# Side-chain changes in an antibody Fv designed against a Ferrovum histidine kinase domain protein

The target is a signal transduction histidine kinase dimerisation/phosphoacceptor domain-containing protein from Ferrovum, or possibly one domain of it.

Target sequence: MMPESQLTSSLDHELRTPLAAIQGFVALLQEGGGSASEEREYLLLIARSAQRLQTLLDQHRVFLRQIRTEVD

Starting Fv, with the heavy and light chains each numbered sequentially: VH: EVQLVQSGAEVKKPGSSVKVSCKASGGSLRKAAYSWVRQAPGQGLEWMGGIVPAFGTTNYAQKFQGRVTITADESTSTAYMELSSLRSEDTAVYYCARQAFGLTPFDIWGQGTLVTVSS VL: NFMLTQPHSVSESPGKTVTISCTRSSGSIGDEWVYWYQQRPGSAPTTVIYRDSNRSSGVPDRFSGSIDSSSNSASLTISGLKTEDEADYYCQSSENLFTNLVFGGGTKLTVL

The predicted pose of the binder on its target:
């Protein structure tokens, strides 16, 4: 099995990607100047990135619980 | 309306580096992702990496990690891809491609840049 | 990482319908959009389908894209096949929107 530190680092990278997308689209919305359809599109892409985060957390729930147990 | 115009063909020796430019005419870099894709003679399309200026992120395919550098200059609306430690198997046509964020139907490819690596 | 598997070649007669498959090896095909590209010899690729099923501007109605979650695959369907459809076709997807993009190996379509 993958070492704990390597698996934790891999999960961190996976979570940061959709987070960067959320932050980037929020920044584009905050800059303003987009059409109504562009802003609706950015909201859709934020929602998809949030769903991706949820999926990643669900997929790794057992591993995350195991790490917390071993640290405690 | 947005076009991607790439720099011209290059002939390089093994061990050297190449830097290919991709200028986005008619628009800002901030509303899209920009990828670099190469195609060796008679082979398929291979993603090398990309940059998303609005996210402040750059991502590389693992095969190229450590050899490829992708940057963007928003003041000139130009993206760059630099590939180092060239070998003969790096001989390929290098494409830049734009993937717009919106539901707009529009994705654009540059014309391609032939890079030939030979001794 | 994941792979996208396409048949190496397909062929069919003018006027008929062809379907090119694109099977994802791991992760769900439905979690990230699939794109389809057409490439004629000596030319840059052009996008024919974006975001699973939307046709790019100028692409005829006879081109369509679809997703089948049960087989974890995407399909490009070309009906009313014409000789000008003869080209290489690539599917593409990603692990996240604009990162870790993966192309299928490509399918050479021959029209009789």
């Amino acid at each position: 099995m993958m070492p704990e530190s390597q698996l934790t680092s891999s999960l961190d990278h996976e979570l940061r990607t959709p987070l960067a997308a959320i932050q980037g689209f929020v920044a584009l919305l905050q800059e303003g100047g987009g059409s109504a359809s562009e802003e609706r599109e950015y909201l859709l892409l934020i929602a998809r990135s949030a769903q991706r985060l949820q999926t990643l957390l669900d997929q790794h729930r057992v591993f995350l619980r195991q790490i917390r147990t071993e640290v405690d | 309306e947005v076009q991607l115009v790439q720099s011209g063909a290059e002939v390089k020796k093994p061990g050297s580096s190449v830097k290919v430019s991709c200028k986005a005419s008619g628009g800002s870099l901030r509303k899209a992702a920009y990828s670099w894709v190469r195609q060796a003679p008679g082979q398929g399309l291979e993603w090398m990496g990309g940059i998303v200026p609005a996210f402040g992120t750059t991502n590389y395919a693992q095969k190229f990690q450590g050899r490829v550098t992708i940057t963007a200059d928003e003041s000139t609306s130009t993206a760059y891809m630099e590939l180092s430690s060239l070998r003969s198997e790096d001989t390929a046509v290098y494409y830049c491609a734009r993937q717009a964020f919106g539901l707009t139907p529009f994705d654009i490819w540059g014309q391609g840049t032939l890079v030939t690596v030979s001794s | 990482n994941f792979m996208l598997t396409q048949p190496h070649s397909v062929s069919e007669s003018p006027g008929k319908t062809v379907t090119i498959s694109c099977t994802r090896s791991s992760g769900s095909i439905g979690d990230e959009w699939v794109y389809w590209y057409q490439q004629r010899p000596g030319s840059a690729p052009t996008t024919v389908i974006y975001r699973d099923s939307n046709r790019s501007s100028g692409v005829p109605d006879r081109f369509s894209g679809s997703i089948d979650s049960s087989s974890n695959s995407a399909s490009l369907t070309i009906s009313g096949l014409k000789t000008e459809d003869e080209a290489d076709y690539y599917c593409q997807s990603s692990e996240n929107l604009f990162t870790n993009l993966v192309f299928g190996g490509g399918t050479k379509l021959t029209v009789l």

All structures and binding outcomes described here are computed predictions, not measurements.

## 1. Heavy F101W/light E32Y

Compared with the starting design, which is the first template, heavy F101W/light E32Y produces much looser predicted binding. In the template, heavy Phe101 rests against target Phe25, Leu28 and Tyr42, while light Glu32 grazes target Arg48 and Arg52. The variant cannot be placed reliably, so its contacts are unknown. Tryptophan may crowd the hydrophobic patch, or tyrosine may forfeit an attraction to the arginines, but the two changes cannot be separated.

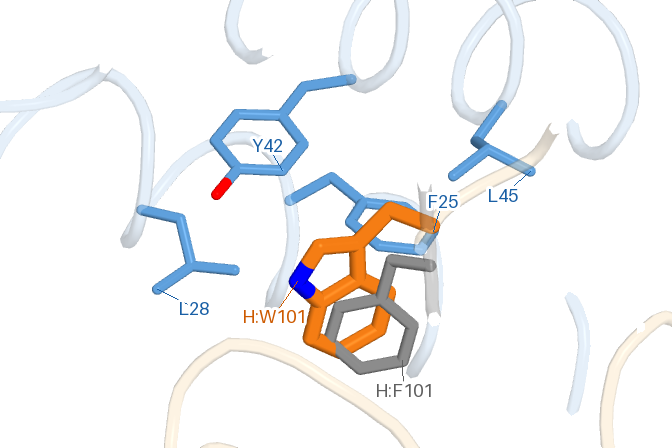
Heavy F101W with target Phe25, Leu28, Tyr42 and Leu45, showing the old side chain in gray, the new one in orange and target residues in blue. Only one of the repeated predictions is pictured each time, with dashes for its possible hydrogen bonds; the discussion ignores those that don't recur across predictions.

## 2. Heavy F55M

If heavy F55M is made, the template is expected to remain the better binder. Heavy Phe55, in CDR-H2, covers target Ala20, Ala21, Gly24 and Phe25. No dependable pose emerges with methionine. The small target residues probably leave a shallow stretch of helix that suits a flat ring better than a flexible chain.

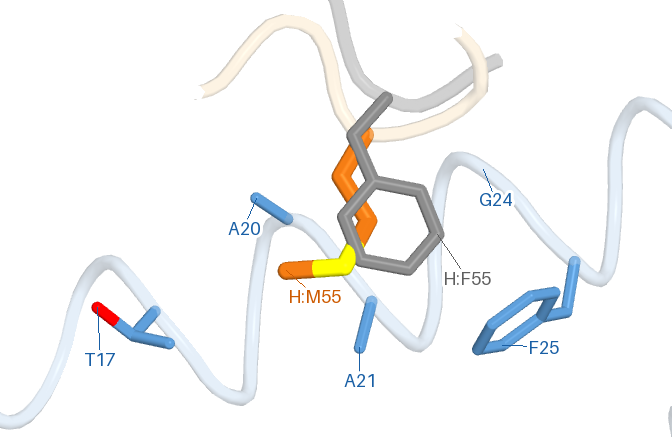
Heavy F55M with target Thr17, Ala20, Ala21, Gly24 and Phe25.

## 3. Heavy A54H

The heavy A54H variant is predicted to perform worse than the template. Heavy Ala54 sets its methyl group against target Leu28, whereas the placement of the histidine is uncertain. A larger, polar ring plausibly fits this close hydrophobic contact poorly.

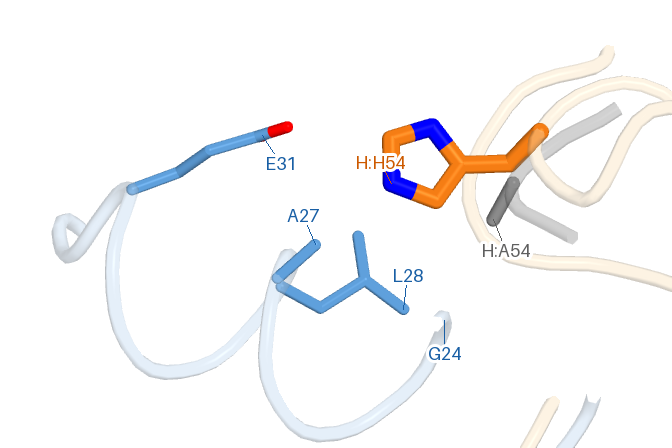
Heavy A54H with target Gly24, Ala27, Leu28 and Glu31.

## 4. Heavy R30D

The heavy R30D change compromises predicted affinity. Heavy Arg30, in CDR-H1, forms a salt bridge with target Glu31. Although the variant's contacts are unresolved, aspartate reverses the charge and would be expected to turn that attraction into repulsion.

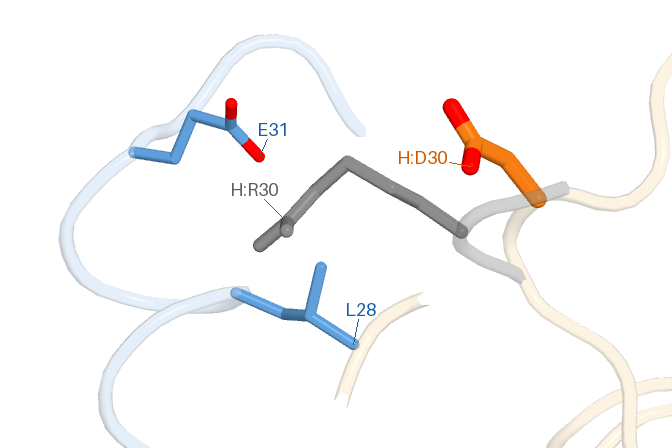
Heavy R30D with target Leu28 and Glu31.

## 5. Heavy F55N

Heavy F55N produces looser modelled binding than the template. The ring covering target Ala20, Ala21, Gly24 and Phe25 is again removed, and again no trustworthy pose results. Since both a polar amide and hydrophobic methionine fall short, the shape of phenylalanine appears to matter as well as its hydrophobicity.

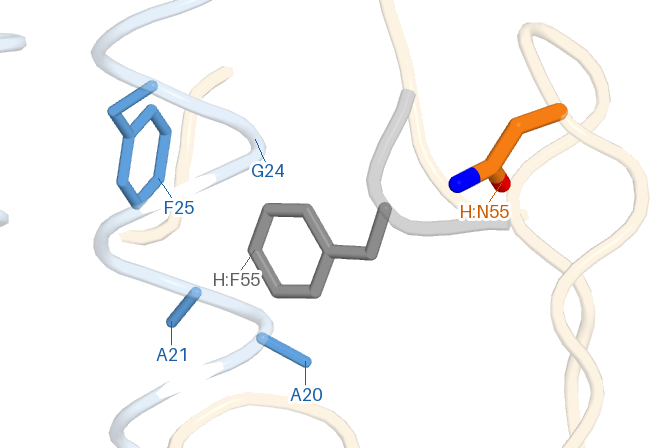
Heavy F55N, laid onto the template's pose, with target Ala20, Ala21, Gly24 and Phe25.

## 6. Light N96Q

If light N96Q is made, the template is predicted to be outperformed by a wide margin. Light Asn96, in CDR-L3, lies against target Thr17. Glutamine keeps this contact and adds a hydrogen bond to the backbone of target Glu14, probably because its extra methylene brings the amide within reach. Elsewhere, heavy Phe55 loses its contact with target Gly24. This variant becomes the template.

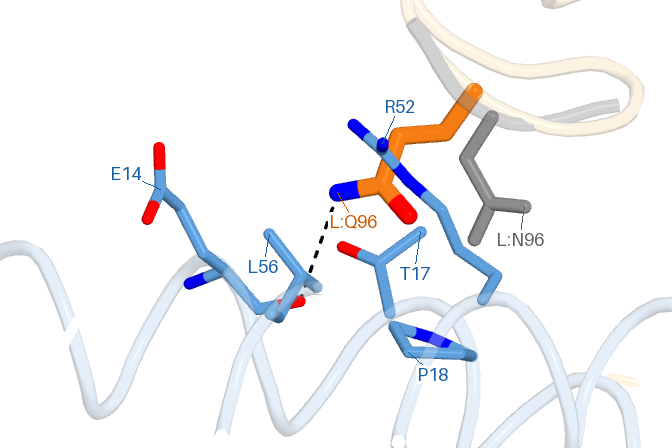
Light N96Q with target Glu14, Thr17, Pro18, Arg52 and Leu56.

## 7. Heavy R30I/light R51F

The heavy R30I/light R51F variant is predicted to perform far worse than the template. In the template, heavy Arg30 pairs with target Glu31 and now also leans on target Leu28, while light Arg51 pairs with target Glu41. The variant has no reliable pose, but neither hydrophobic replacement can form a salt bridge. Lost charge pairing is the likely cause, although the share of each change is unknown.

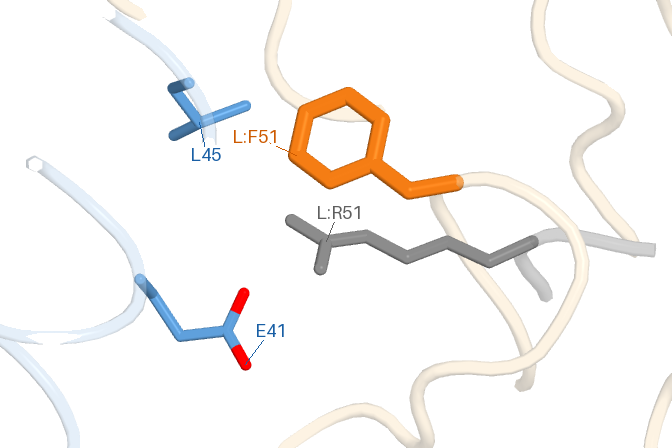
Light R51F with target Glu41 and Leu45.

## 8. Heavy G102S/T104S

The heavy G102S/T104S changes boost predicted affinity. Heavy Gly102 only brushes target Glu41, and the serine replacing it brushes target Glu38 as well. Heavy position 104 has no persistent target contact before or after. These contacts do not explain the gain, which might reflect an effect of either change on the shape of CDR-H3. Both are carried into the new template.

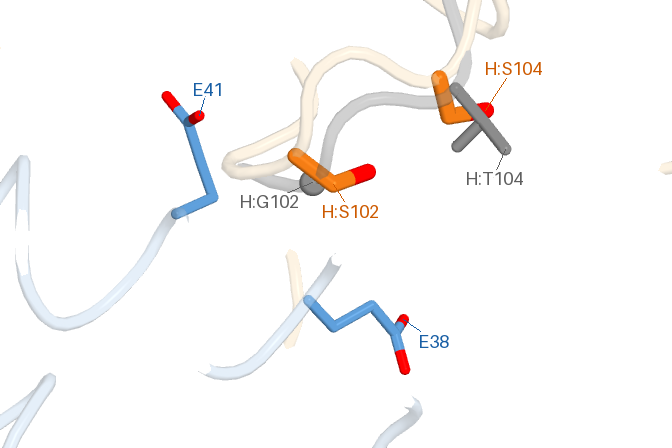
Heavy G102S/T104S with target Glu38 and Glu41.

## 9. Heavy L103S

Heavy L103S produces computed binding about equivalent to the template's. Heavy Leu103 lies against target Glu41, which serine scarcely reaches. Contact between a leucine and a charged side chain seems to contribute little here. The template is retained.

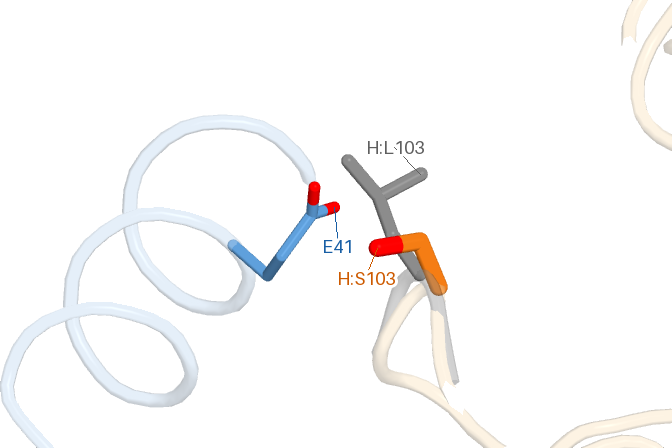
Heavy L103S with target Glu41.

## 10. Light E32F/L101P

If light E32F/L101P is made, the template is expected to be by far the better binder. Light Phe32, like the glutamate it replaces, only grazes target Arg48 and Arg52, and light position 101 has no lasting target contact in either form.

The interface shifts elsewhere. Light Glu95 gains a salt bridge with target Arg52, light Phe98 meets target Phe25, and heavy Phe55 trades target Ala20 for Gly24. Heavy Arg30 and Ala54 both lose target Leu28. Proline may distort CDR-L3, or the charge of light Glu32 may be missed, and the new contacts apparently do not compensate.

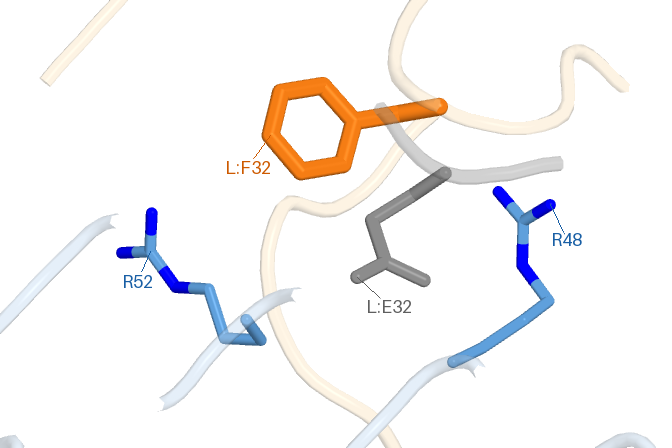
Light E32F, with the template laid onto the new pose, beside target Arg48 and Arg52.

## 11. Heavy K31Y

The heavy K31Y variant performs far worse than the template in the prediction. Heavy Lys31 forms a salt bridge with target Glu38, whereas tyrosine settles against target Leu28. This single change suggests that the charge pair is worth much more than added packing on a leucine the template already covers.

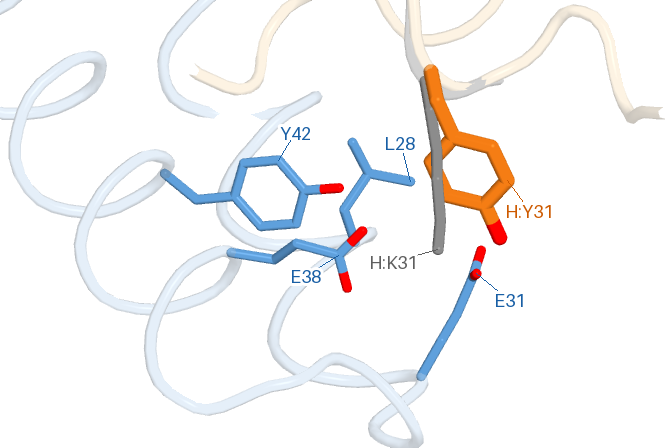
Heavy K31Y with target Leu28, Glu31, Glu38 and Tyr42.

## 12. Light S53T

The light S53T change leaves predicted affinity about the same. Neither serine nor threonine at this CDR-L2 position makes sustained contact with the target, consistent with a conservative change outside the interface. The template is kept.

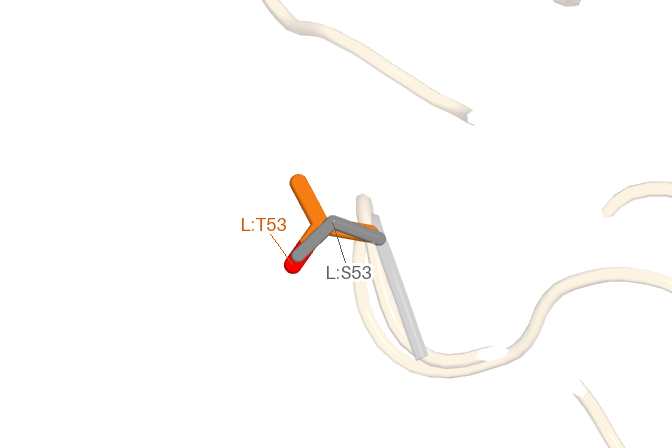
Light S53T, with no target residue near enough to be drawn.

## 13. Heavy A54V

Heavy A54V produces modelled binding comparable to the template's. Valine keeps alanine's contact with target Leu28 and also reaches target Gly24, but heavy Arg30 comes away from that leucine, so gain and loss may cancel. The position appears to accept a small aliphatic group more readily than histidine. Alanine stays in the template.

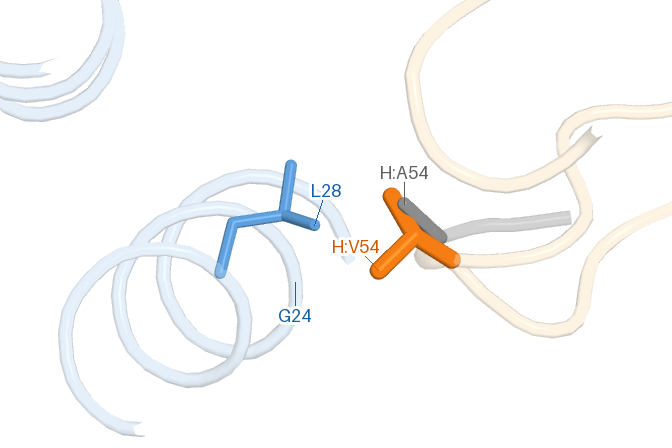
Heavy A54V with target Gly24 and Leu28.

## 14. Heavy L103R/light W33F

If heavy L103R/light W33F is made, the template is predicted to be roughly matched. Heavy Arg103 has only a glancing contact with target Glu41, where leucine packed, and forms no salt bridge despite its complementary charge. Light Phe33 preserves tryptophan's contacts with target Leu45 and Arg48, and light Asp31 gains a backbone hydrogen bond to that arginine. The smaller ring seems sufficient, although the changes could offset each other. Neither is carried forward.

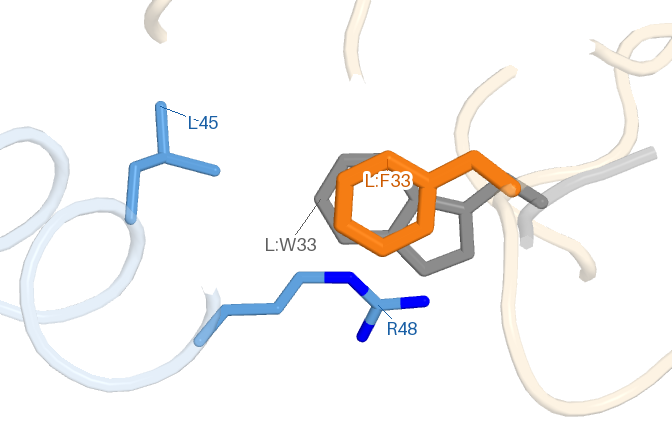
Light W33F with target Leu45 and Arg48.

## 15. Heavy F101M

The heavy F101M change essentially preserves predicted affinity. Methionine keeps phenylalanine's contact with target Phe25 but gives up Leu28 and Tyr42. Packing is also lost between heavy Arg30 and target Leu28, heavy Leu103 and target Glu41, and light Leu97 and target Leu45. The contacts do not explain why these losses are tolerated. The template is unchanged.

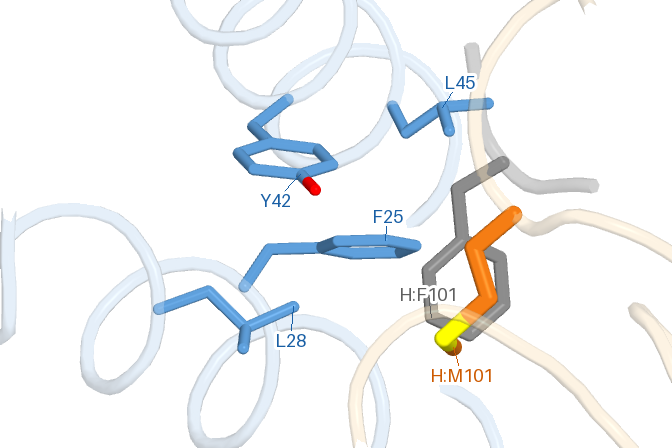
Heavy F101M with target Phe25, Leu28, Tyr42 and Leu45.

## The final design and the target's preferences

The best design is variant 8, which combines light N96Q with heavy G102S/T104S. It is predicted to bind far better than the starting design, and its interface is modelled with moderate confidence.

Final sequence: VH: EVQLVQSGAEVKKPGSSVKVSCKASGGSLRKAAYSWVRQAPGQGLEWMGGIVPAFGTTNYAQKFQGRVTITADESTSTAYMELSSLRSEDTAVYYCARQAFSLSPFDIWGQGTLVTVSS VL: NFMLTQPHSVSESPGKTVTISCTRSSGSIGDEWVYWYQQRPGSAPTTVIYRDSNRSSGVPDRFSGSIDSSSNSASLTISGLKTEDEADYYCQSSEQLFTNLVFGGGTKLTVL

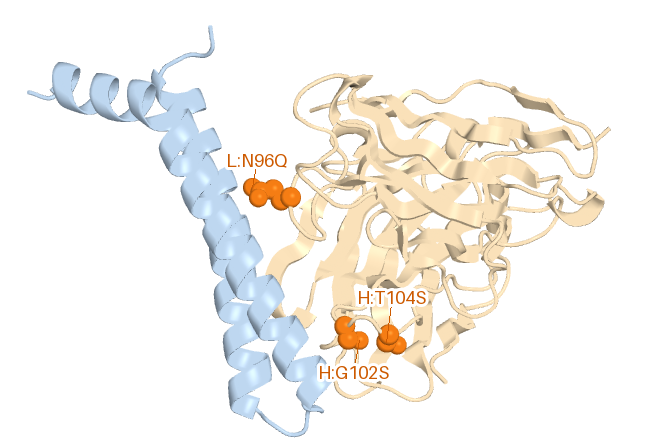
The final complex, with the target in pale blue, the binder in pale orange and side chains that differ from the start as orange spheres.

The predictions favor a binder that covers the target's hydrophobic helical surface and meets the neighboring glutamates with positive charge. Heavy Lys31 pairs with target Glu38, heavy Arg30 with target Glu31, and light Arg51 with target Glu41, although single changes support only the first two pairs. At light position 96, glutamine is strongly favored over asparagine. In the final model it lies against target Thr17 and forms hydrogen bonds to target Arg52 and the backbone of target Glu14.

For packing, the predictions favor phenylalanine at heavy 55, over target Ala20, Ala21 and Phe25, and a small aliphatic residue at heavy 54, against target Leu28. Heavy 101 accepts phenylalanine or methionine, and light 33 appears to accept tryptophan or phenylalanine. Serines at heavy 102 and 104 are favored as a pair, while heavy 103 and light 53 tolerate the changes tried.

The predictions argue against removing the CDR-H1 positive charges, exchanging heavy Phe55 for a non-aromatic residue, or placing histidine at heavy 54. Aromatic residues at light 32, tryptophan at heavy 101, phenylalanine at light 51 and proline at light 101 also warrant caution, although each appears only alongside another change.